The target was the coenzyme Q-binding protein COQ10 START domain-containing protein from Cyanobacteriota.

Target sequence: MSRLSRQVQPAEAYLGKLTPADWATLAKRDVLVKGGKGQYGIMAATPVSHAMAWDVLTDYDNFYQFLPTVVKSRVVEIDGDRTVVEQIDRRRILLTTMESTVLTENLELDGQQISFRLLKGNLEYMYGHWRIDTATLAPGTEPVRLLSQQVRAEADVGPFKSMFYNLFEAGLVDTIKALRGEMERRATSLNL

Starting minibinder: MDDISDEDVELIIEGLEIAITYLQDYFKNDGKGISKERRDAIMKALFDALGDYVLLRARRRRQ

This is the structural model for those sequences.
């Protein structure tokens, strides 16, 4: 029986590894991507409040409204900090529409981290976590939230692993951009 | 790859998808005088290129 880890590492474990070039990438509002071949770290900066970022990141029932390829998303089980989410992913690949049903387990920790793993879907495995941290991108500027994901994934695709890894990475980039976009859209709407 | 416009990236992705779809069918019943080894290499190269350009597009899109 697999269980998600409840450990939440301190911000230094994530932010202390960033080089000056990494910080410059974040300051330009670009997505920072590290790793490859099924093991990725991804990060983006956003000026929204921690509460806004957390609310969007945990808004599982509404993911279909703003996440790419997600056409259905609903909570099917809640047990304390643990939430199981069923999603239908629809993509156009090679001029053909393809759908898959995905079931994930999500563990919400300290209002700061979501540990997740694939329970059912079209991958051999997928697991990792999301985090929200606070940082100052340049001296004298207002702190921002750093939204980050660490994830491992694998698919049984024979000779097409290189394509799978690049398509998976593209999906990670598209997803974090969509999350940031929704966070900022909601933040702007509240200020009107 | 740095010189390629966003419009050209979209065209390349579309062209690769069309080419892959056509060649899968074209090779299906007859190797067309091309060895299986060579056909497999061609298809892998096209699939790998598609992955590369889809990733490039994702990294360029602003949000």
């Amino acid at each position: 029986m697999s269980r998600l880890s409840r450990q939440v590492q301190p911000a230094e474990a994530y932010l202390g590894k960033l080089t000056p070039a990494d910080w410059a990438t974040l300051a330009k509002r670009d997505v920072l991507v590290k790793g490859g071949k099924g093991q990725y770290g991804i990060m983006a900066a956003t000026p929204v409040s921690h509460a806004m970022a957390w609310d969007v990141l945990t808004d599982y029932d509404n993911f279909y409204q703003f996440l790419p390829t997600v056409v259905k998303s609903r909570v099917v089980e809640i047990d304390g900090d643990r939430t199981v989410v069923e999603q239908i992913d629809r993509r156009r690949i090679l001029l053909t529409t393809m759908e898959s049903t995905v079931l994930t387990e999500n563990l919400e920790l300290d209002g700061q981290q979501i540990s997740f793993r694939l329970l059912k879907g079209n991958l051999e495995y997928m697991y990792g976590h999301w985090r929200i941290d606070t940082a100052t991108l340049a001296p004298g500027t207002e702190p921002v939230r750093l939204l980050s994901q660490q994830v491992r994934a694998e698919a049984d695709v024979g000779p097409f692993k290189s394509m799978f890894y690049n398509l998976f990475e593209a999906g990670l980039v598209d997803t974090i951009k969509a999350l940031r976009g929704e966070m900022e859209r909601r933040a702007t709407s509240l200020n009107l | 790859m740095d010189d390629i416009s966003d419009e050209d990236v979209e065209l390349i992705i579309e062209g690769l998808e069309i080419a892959i779809t056509y060649l899968q069918d074209y090779f299906k019943n007859d190797g067309k005088g091309i060895s299986k080894e060579r056909r497999d290499a061609i298809m892998k190269a096209l699939f790998d290129a598609l992955g590369d350009y889809v990733l490039l597009r994702a990294r360029r899109r602003r949000q």

All structures and binding effects described here were computed, not measured.

## Trial 1

F47→W/G51→R enlarged two residues in binder helix 2. F47 had rested against target L94, F160 and M163, while G51 grazed target M163, N166 and L167. Carrying these mutations, the design was predicted to bind far more weakly than the start, which remained the template. No reliable complex emerged, possibly because the larger side chains crowded a mostly nonpolar patch.

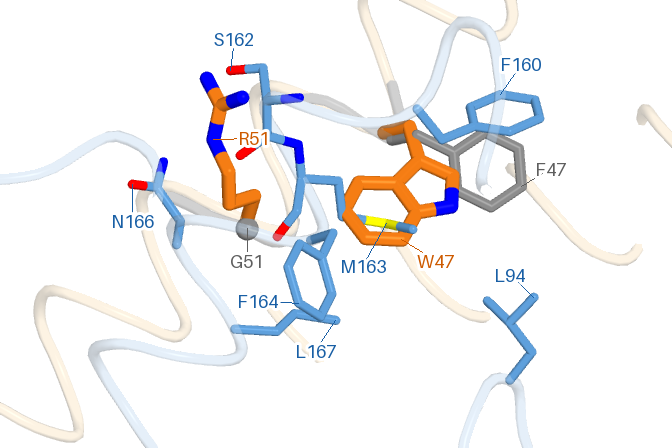
F47→W/G51→R on the template's pose, with old side chains gray, new ones orange and target residues, including L94, F160 and M163, blue. Dashes in these pictures mark polar contacts in a single prediction; the text goes by what most predictions agree on, which may be fewer bonds.

## Trial 2

G51→S/D52→A/V54→I altered helix 2, where G51 made little contact, D52 hydrogen-bonded to target N166 and V54 touched target L167. In the model, these mutations rendered the binder far stickier, and it became the template. S51 fitted against target M163, N166 and L167 and took over hydrogen bonding to N166, which A52 only brushed. I54 kept the contact with target L167. Snugger packing may have helped, though the three effects were not separated.

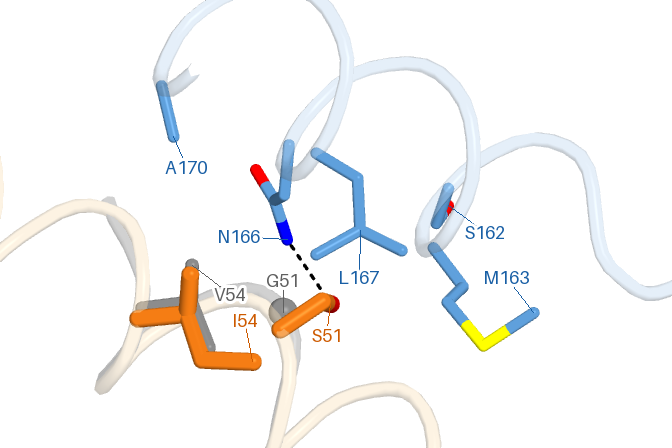
G51→S/V54→I beside target M163, N166 and L167.

## Trial 3

L50→A/I54→Q replaced helix 2 residues that skimmed target L94 and leaned on target L167, respectively. Upon mutation, the complex was predicted to form far less readily, and the template was kept. The binder could not be placed with confidence. Trimming one leucine and putting a polar amide beside another plausibly cost hydrophobic packing.

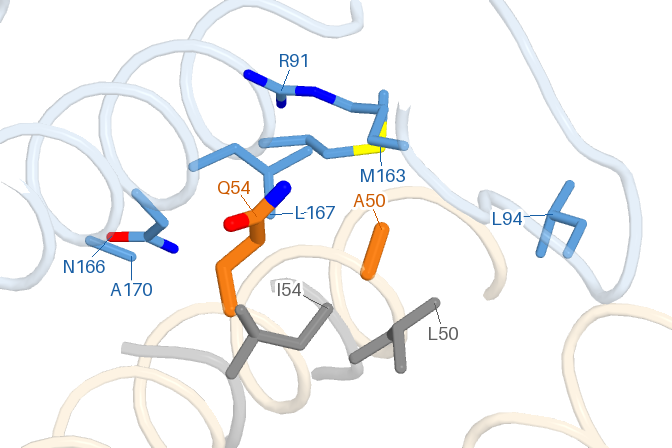
L50→A/I54→Q on the template's pose, near target L94 and L167.

## Trial 4

I20→T/L55→V shrank I20, in helix 1 against target L94, and L55, in helix 2 against target E169 and A170. With this pair, the binder was expected to bind less avidly, so the template stood. T20 still reached target L94, while V55 touched target N166 and E169 but lost A170. Both probably buried less nonpolar surface.

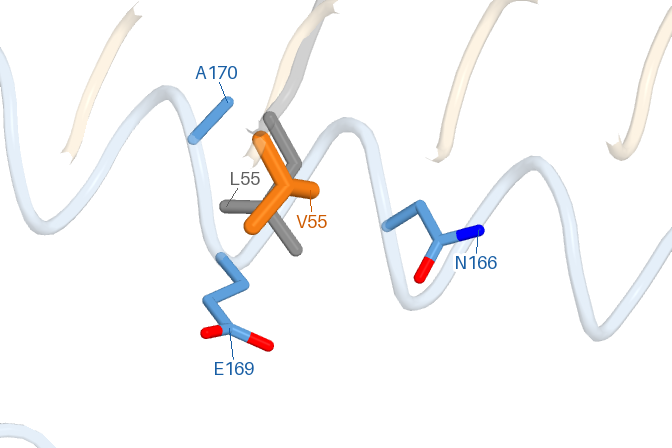
L55→V beside target N166, E169 and A170.

## Trial 5

F47→D/R60→F changed two helix 2 residues: the ring lying against target L94, F160 and M163, and an arginine just within reach of target K177. Given these mutations, predicted binding dropped sharply, and neither was kept. No dependable pose was found. A carboxylate facing three hydrophobic side chains seemed the likelier cause.

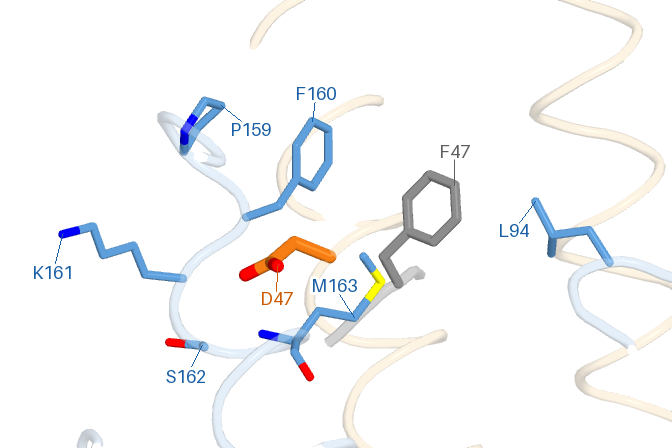
F47→D on the template's pose, facing target L94, F160 and M163.

## Trial 6

E17→D/Q63→R involved helix 1 and the C-terminal tail. E17 had touched target L94 and L95, while Q63 lay against target K177 and made a backbone hydrogen bond with target R29. Carrying both, the design was modelled as a weaker binder and was set aside. The pose shifted: D17 met target F160, R63 had no steady partner, and binder A58 left target V173. Aspartate may have been too short to lie along the leucines.

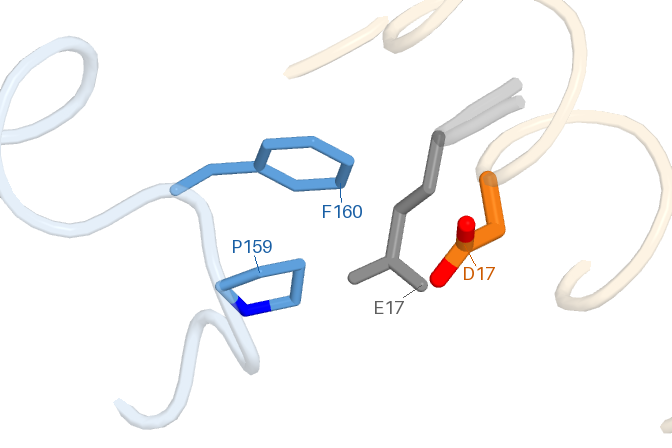
E17→D near target P159 and F160, with the template laid onto the new pose.

## Trial 7

E17→Q/L55→A neutralized the helix 1 contact with target L94 and L95 and truncated the helix 2 contact with target E169 and A170. By computation, this rendered the binder much less sticky, and the template stayed. No trustworthy pose remained. Since glutamine preserves glutamate's length, losing the leucine was the stronger suspect.

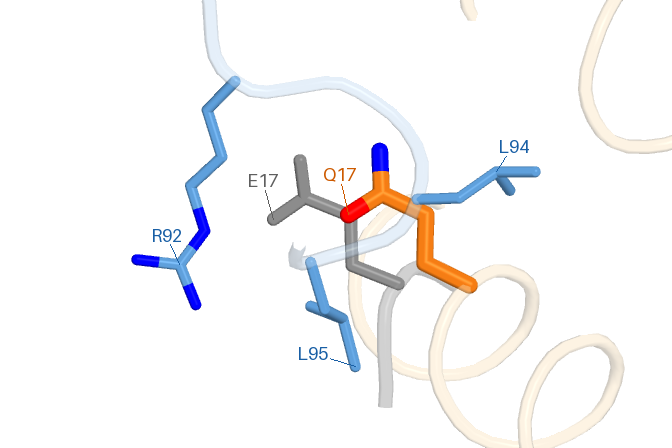
E17→Q beside target R92, L94 and L95.

## Trial 8

R62→N/Q63→M altered the tail, where R62 had no lasting contact and Q63 engaged target R29 and K177. Upon these mutations, the modelled complex formed about as readily, and the template was unchanged. N62 brushed target K177, and M63 lay against target K177 and A178 without the bond to R29. The new packing may have offset that loss.

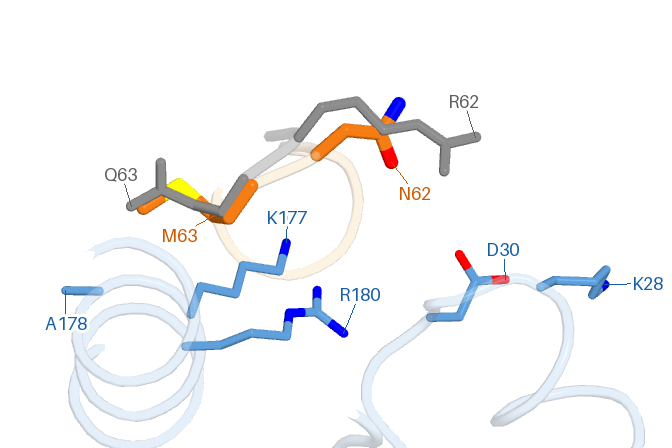
R62→N/Q63→M beside target K177, A178 and R180.

## Trial 9

R62→P/Q63→N again replaced the unengaged tail arginine and the glutamine touching target R29 and K177. With these mutations, the binder was predicted to bind more avidly and became the template. P62 grazed target K177, while N63 touched target K177 and R180, hydrogen-bonding to the latter. Binder R61 also gained a salt bridge with target D174. Proline restricts the backbone and may have steadied the tail for these polar contacts.

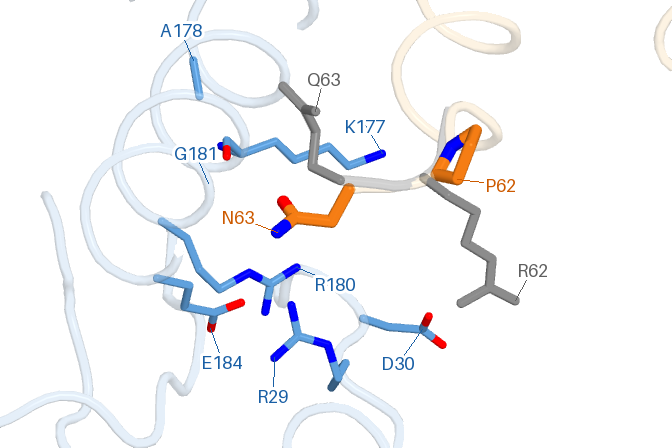
R62→P/Q63→N beside target R29, K177 and R180.

## Trial 10

L55→M/R59→Q changed successive turns of helix 2. L55 had covered target N166, E169 and A170, and R59 formed a salt bridge with target E169 and a backbone hydrogen bond with target K177. Given this pair, computed binding fell steeply, and the template was retained. The binder had no convincing placement. Glutamine cannot form the salt bridge, and flexible methionine may have fitted less well than leucine.

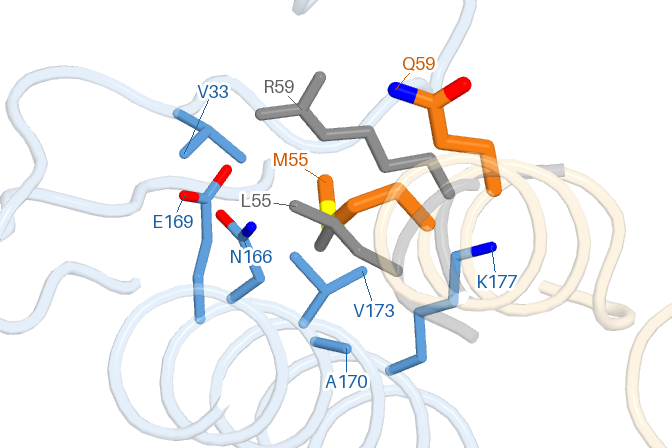
L55→M/R59→Q beside target E169, A170 and K177.

## Trial 11

D40→I/A58→S altered distant parts of helix 2. D40 had no stable partner, while A58 sat against target A170 and V173 with a backbone hydrogen bond to target K177. Carrying both, the design was predicted to be a stronger binder and became the template. S58 kept alanine's contacts and added a hydrogen bond to target D174. I40 reached target P159, and binder K44 settled against target F160. The added bond, the wider nonpolar contact or both could have accounted for the gain.

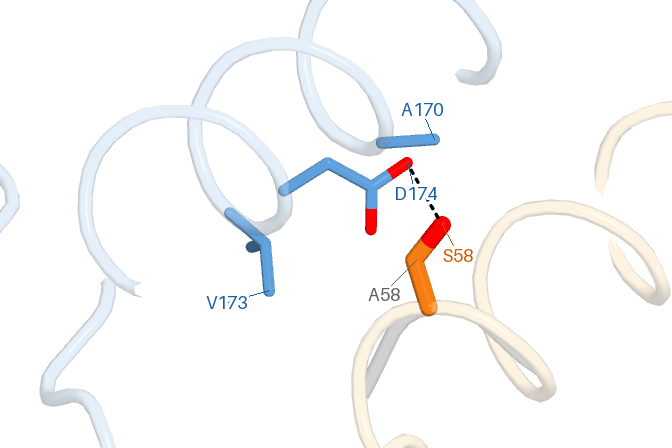
A58→S beside target A170, V173 and D174.

## Trial 12

S51→G/S58→A reverted the helix 2 serines that hydrogen-bonded to target N166 and D174. In the model, this rendered the binder less sticky, so both serines stayed. Their side-chain bonds vanished, packing at position 51 loosened and binder K44 left target F160, although binder E17 gained a hydrogen bond to the backbone of target L94. At least one serine apparently contributed.

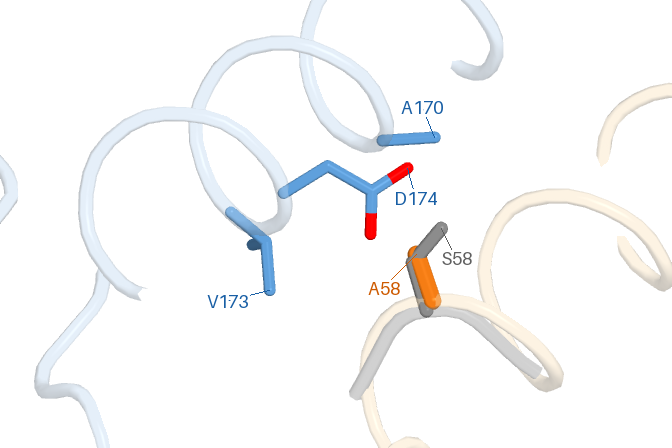
S58→A beside target A170, V173 and D174.

## Trial 13

I40→V/S51→P/A52→L all fell in helix 2. I40 had touched target P159, S51 nestled among target M163, N166 and L167, and A52 skimmed target N166. Upon mutation, the complex was expected to form much less readily, and the variant was dropped. Its pose was uncertain. Proline removed the serine hydroxyl and probably distorted the helix at the center of the interface.

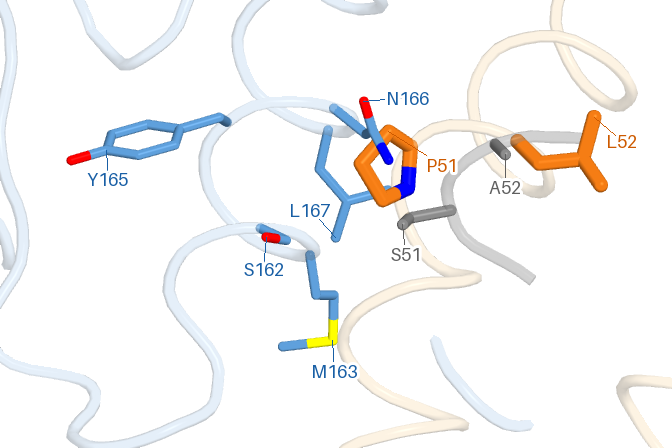
S51→P/A52→L on the template's pose, near target M163, N166 and L167.

## Trial 14

L55→A/R59→F replaced the helix 2 leucine against target E169 and A170 and the arginine paired with target E169. With these mutations, the binder was predicted to bind far less avidly, and the template held. No reliable complex was obtained. An aromatic ring presumably made up for neither the charge pair nor the leucine's packing.

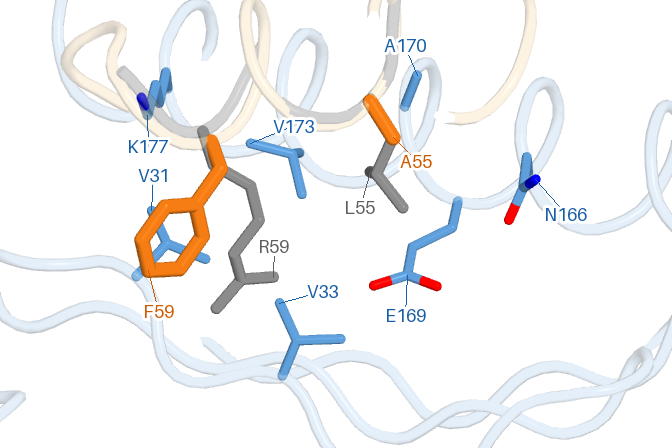
L55→A/R59→F on the template's pose, near target E169, A170 and V173.

## Trial 15

Q24→L/R61→F made two positions hydrophobic. Q24, in helix 1, had grazed target L94, while R61, in the tail, had a salt bridge to target D174 and a backbone hydrogen bond to target K177. Given both mutations, predicted binding dropped heavily, and neither was carried forward. The pose was unresolved, perhaps because the salt bridge had anchored the tail.

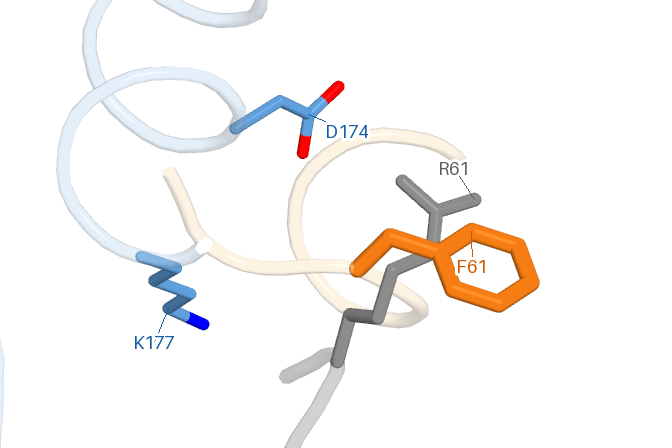
R61→F on the template's pose, near target D174 and K177.

## Trial 16

F47→I/S51→W/N63→Y changed the helix 2 residues covering target L94, F160, M163, N166 and L167, plus a tail residue by then only brushing target R29, K177 and R180. Carrying all three, the design was computed to be a far weaker binder and was discarded. It adopted a different pose, with I47 on target L167, W51 on target R91 and L167, and Y63 unengaged. Tryptophan was probably too large for the serine's niche.

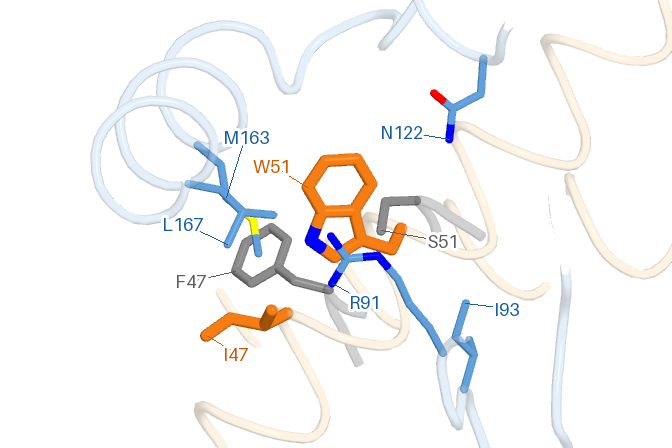
F47→I/S51→W near target R91 and L167, with the template laid onto the new pose.

## Trial 17

F47→M/L55→Y replaced the helix 2 ring against target L94, F160 and M163 and the leucine against target E169 and A170. In the prediction, this rendered the binder far less sticky, leaving the template in place. M47 lost target L94, and Y55 hydrogen-bonded to target E169. Binder R59 gave up its salt bridge with that glutamate for contacts with target V31 and V173, while binder D48 bonded to the backbone of target M163. Tyrosine may have displaced the arginine, and the new contacts apparently did not compensate.

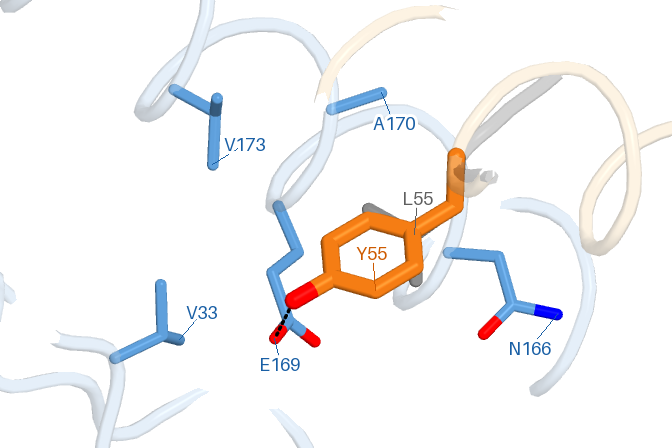
L55→Y beside target E169, A170 and V173.

## Trial 18

I54→M/L55→M exchanged branched helix 2 side chains lying against target L167, E169 and A170. Upon these mutations, the complex was predicted to form far less readily, and the template was kept. No well-defined pose emerged. Because methionine is also nonpolar, shape and rigidity probably mattered as well as hydrophobicity.

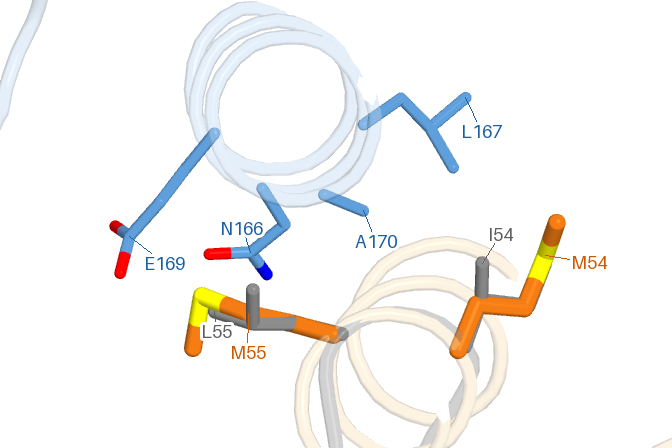
I54→M/L55→M beside target L167, E169 and A170.

## Final design

The best design came from trial 11. It carried D40→I/G51→S/D52→A/V54→I/A58→S/R62→P/Q63→N and was predicted to bind far better than the start, with a confidently modelled interface.

Final sequence: MDDISDEDVELIIEGLEIAITYLQDYFKNDGKGISKERRIAIMKALFDALSAYILLRSRRRPN

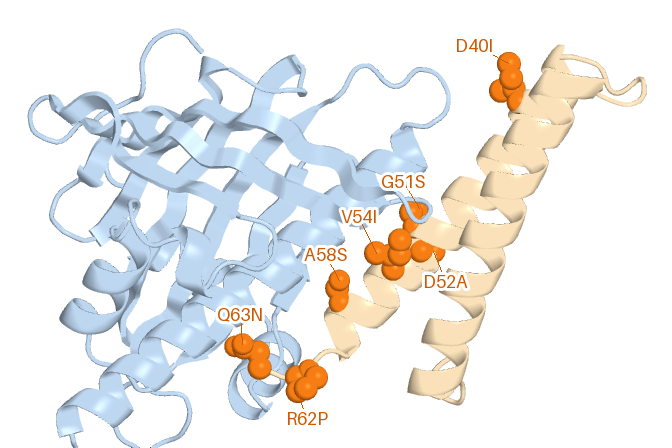
The final complex, with the target pale blue, the binder pale orange and side chains differing from the start as orange spheres.

The predictions favored an interface carried by binder helix 2, though mutations always came in groups, so individual preferences were inferred. The target's hydrophobic patch suited nonpolar binder residues: I40 on target P159, aromatic F47 on target L94, F160 and M163, and branched I54 on target L167. Binder M43 and K44 added packing against target F160, while E17 and I20 from helix 1 covered the target's L94–L95 loop. Leucine was preferred at binder position 55, over target E169 and A170, where every variant that replaced it fared worse.

The favored polar contacts came from small serines at binder positions 51 and 58, hydrogen-bonding to target N166 and D174, and arginines at 59 and 61, pairing with target E169 and D174. The binder's last two positions were more tolerant, with P62/N63 doing best. The predictions disfavored designs that put bulk or proline at 51, replaced the phenylalanine at 47, put glutamine or methionine at 54, shortened 17 or 20, or removed either salt-bridging arginine.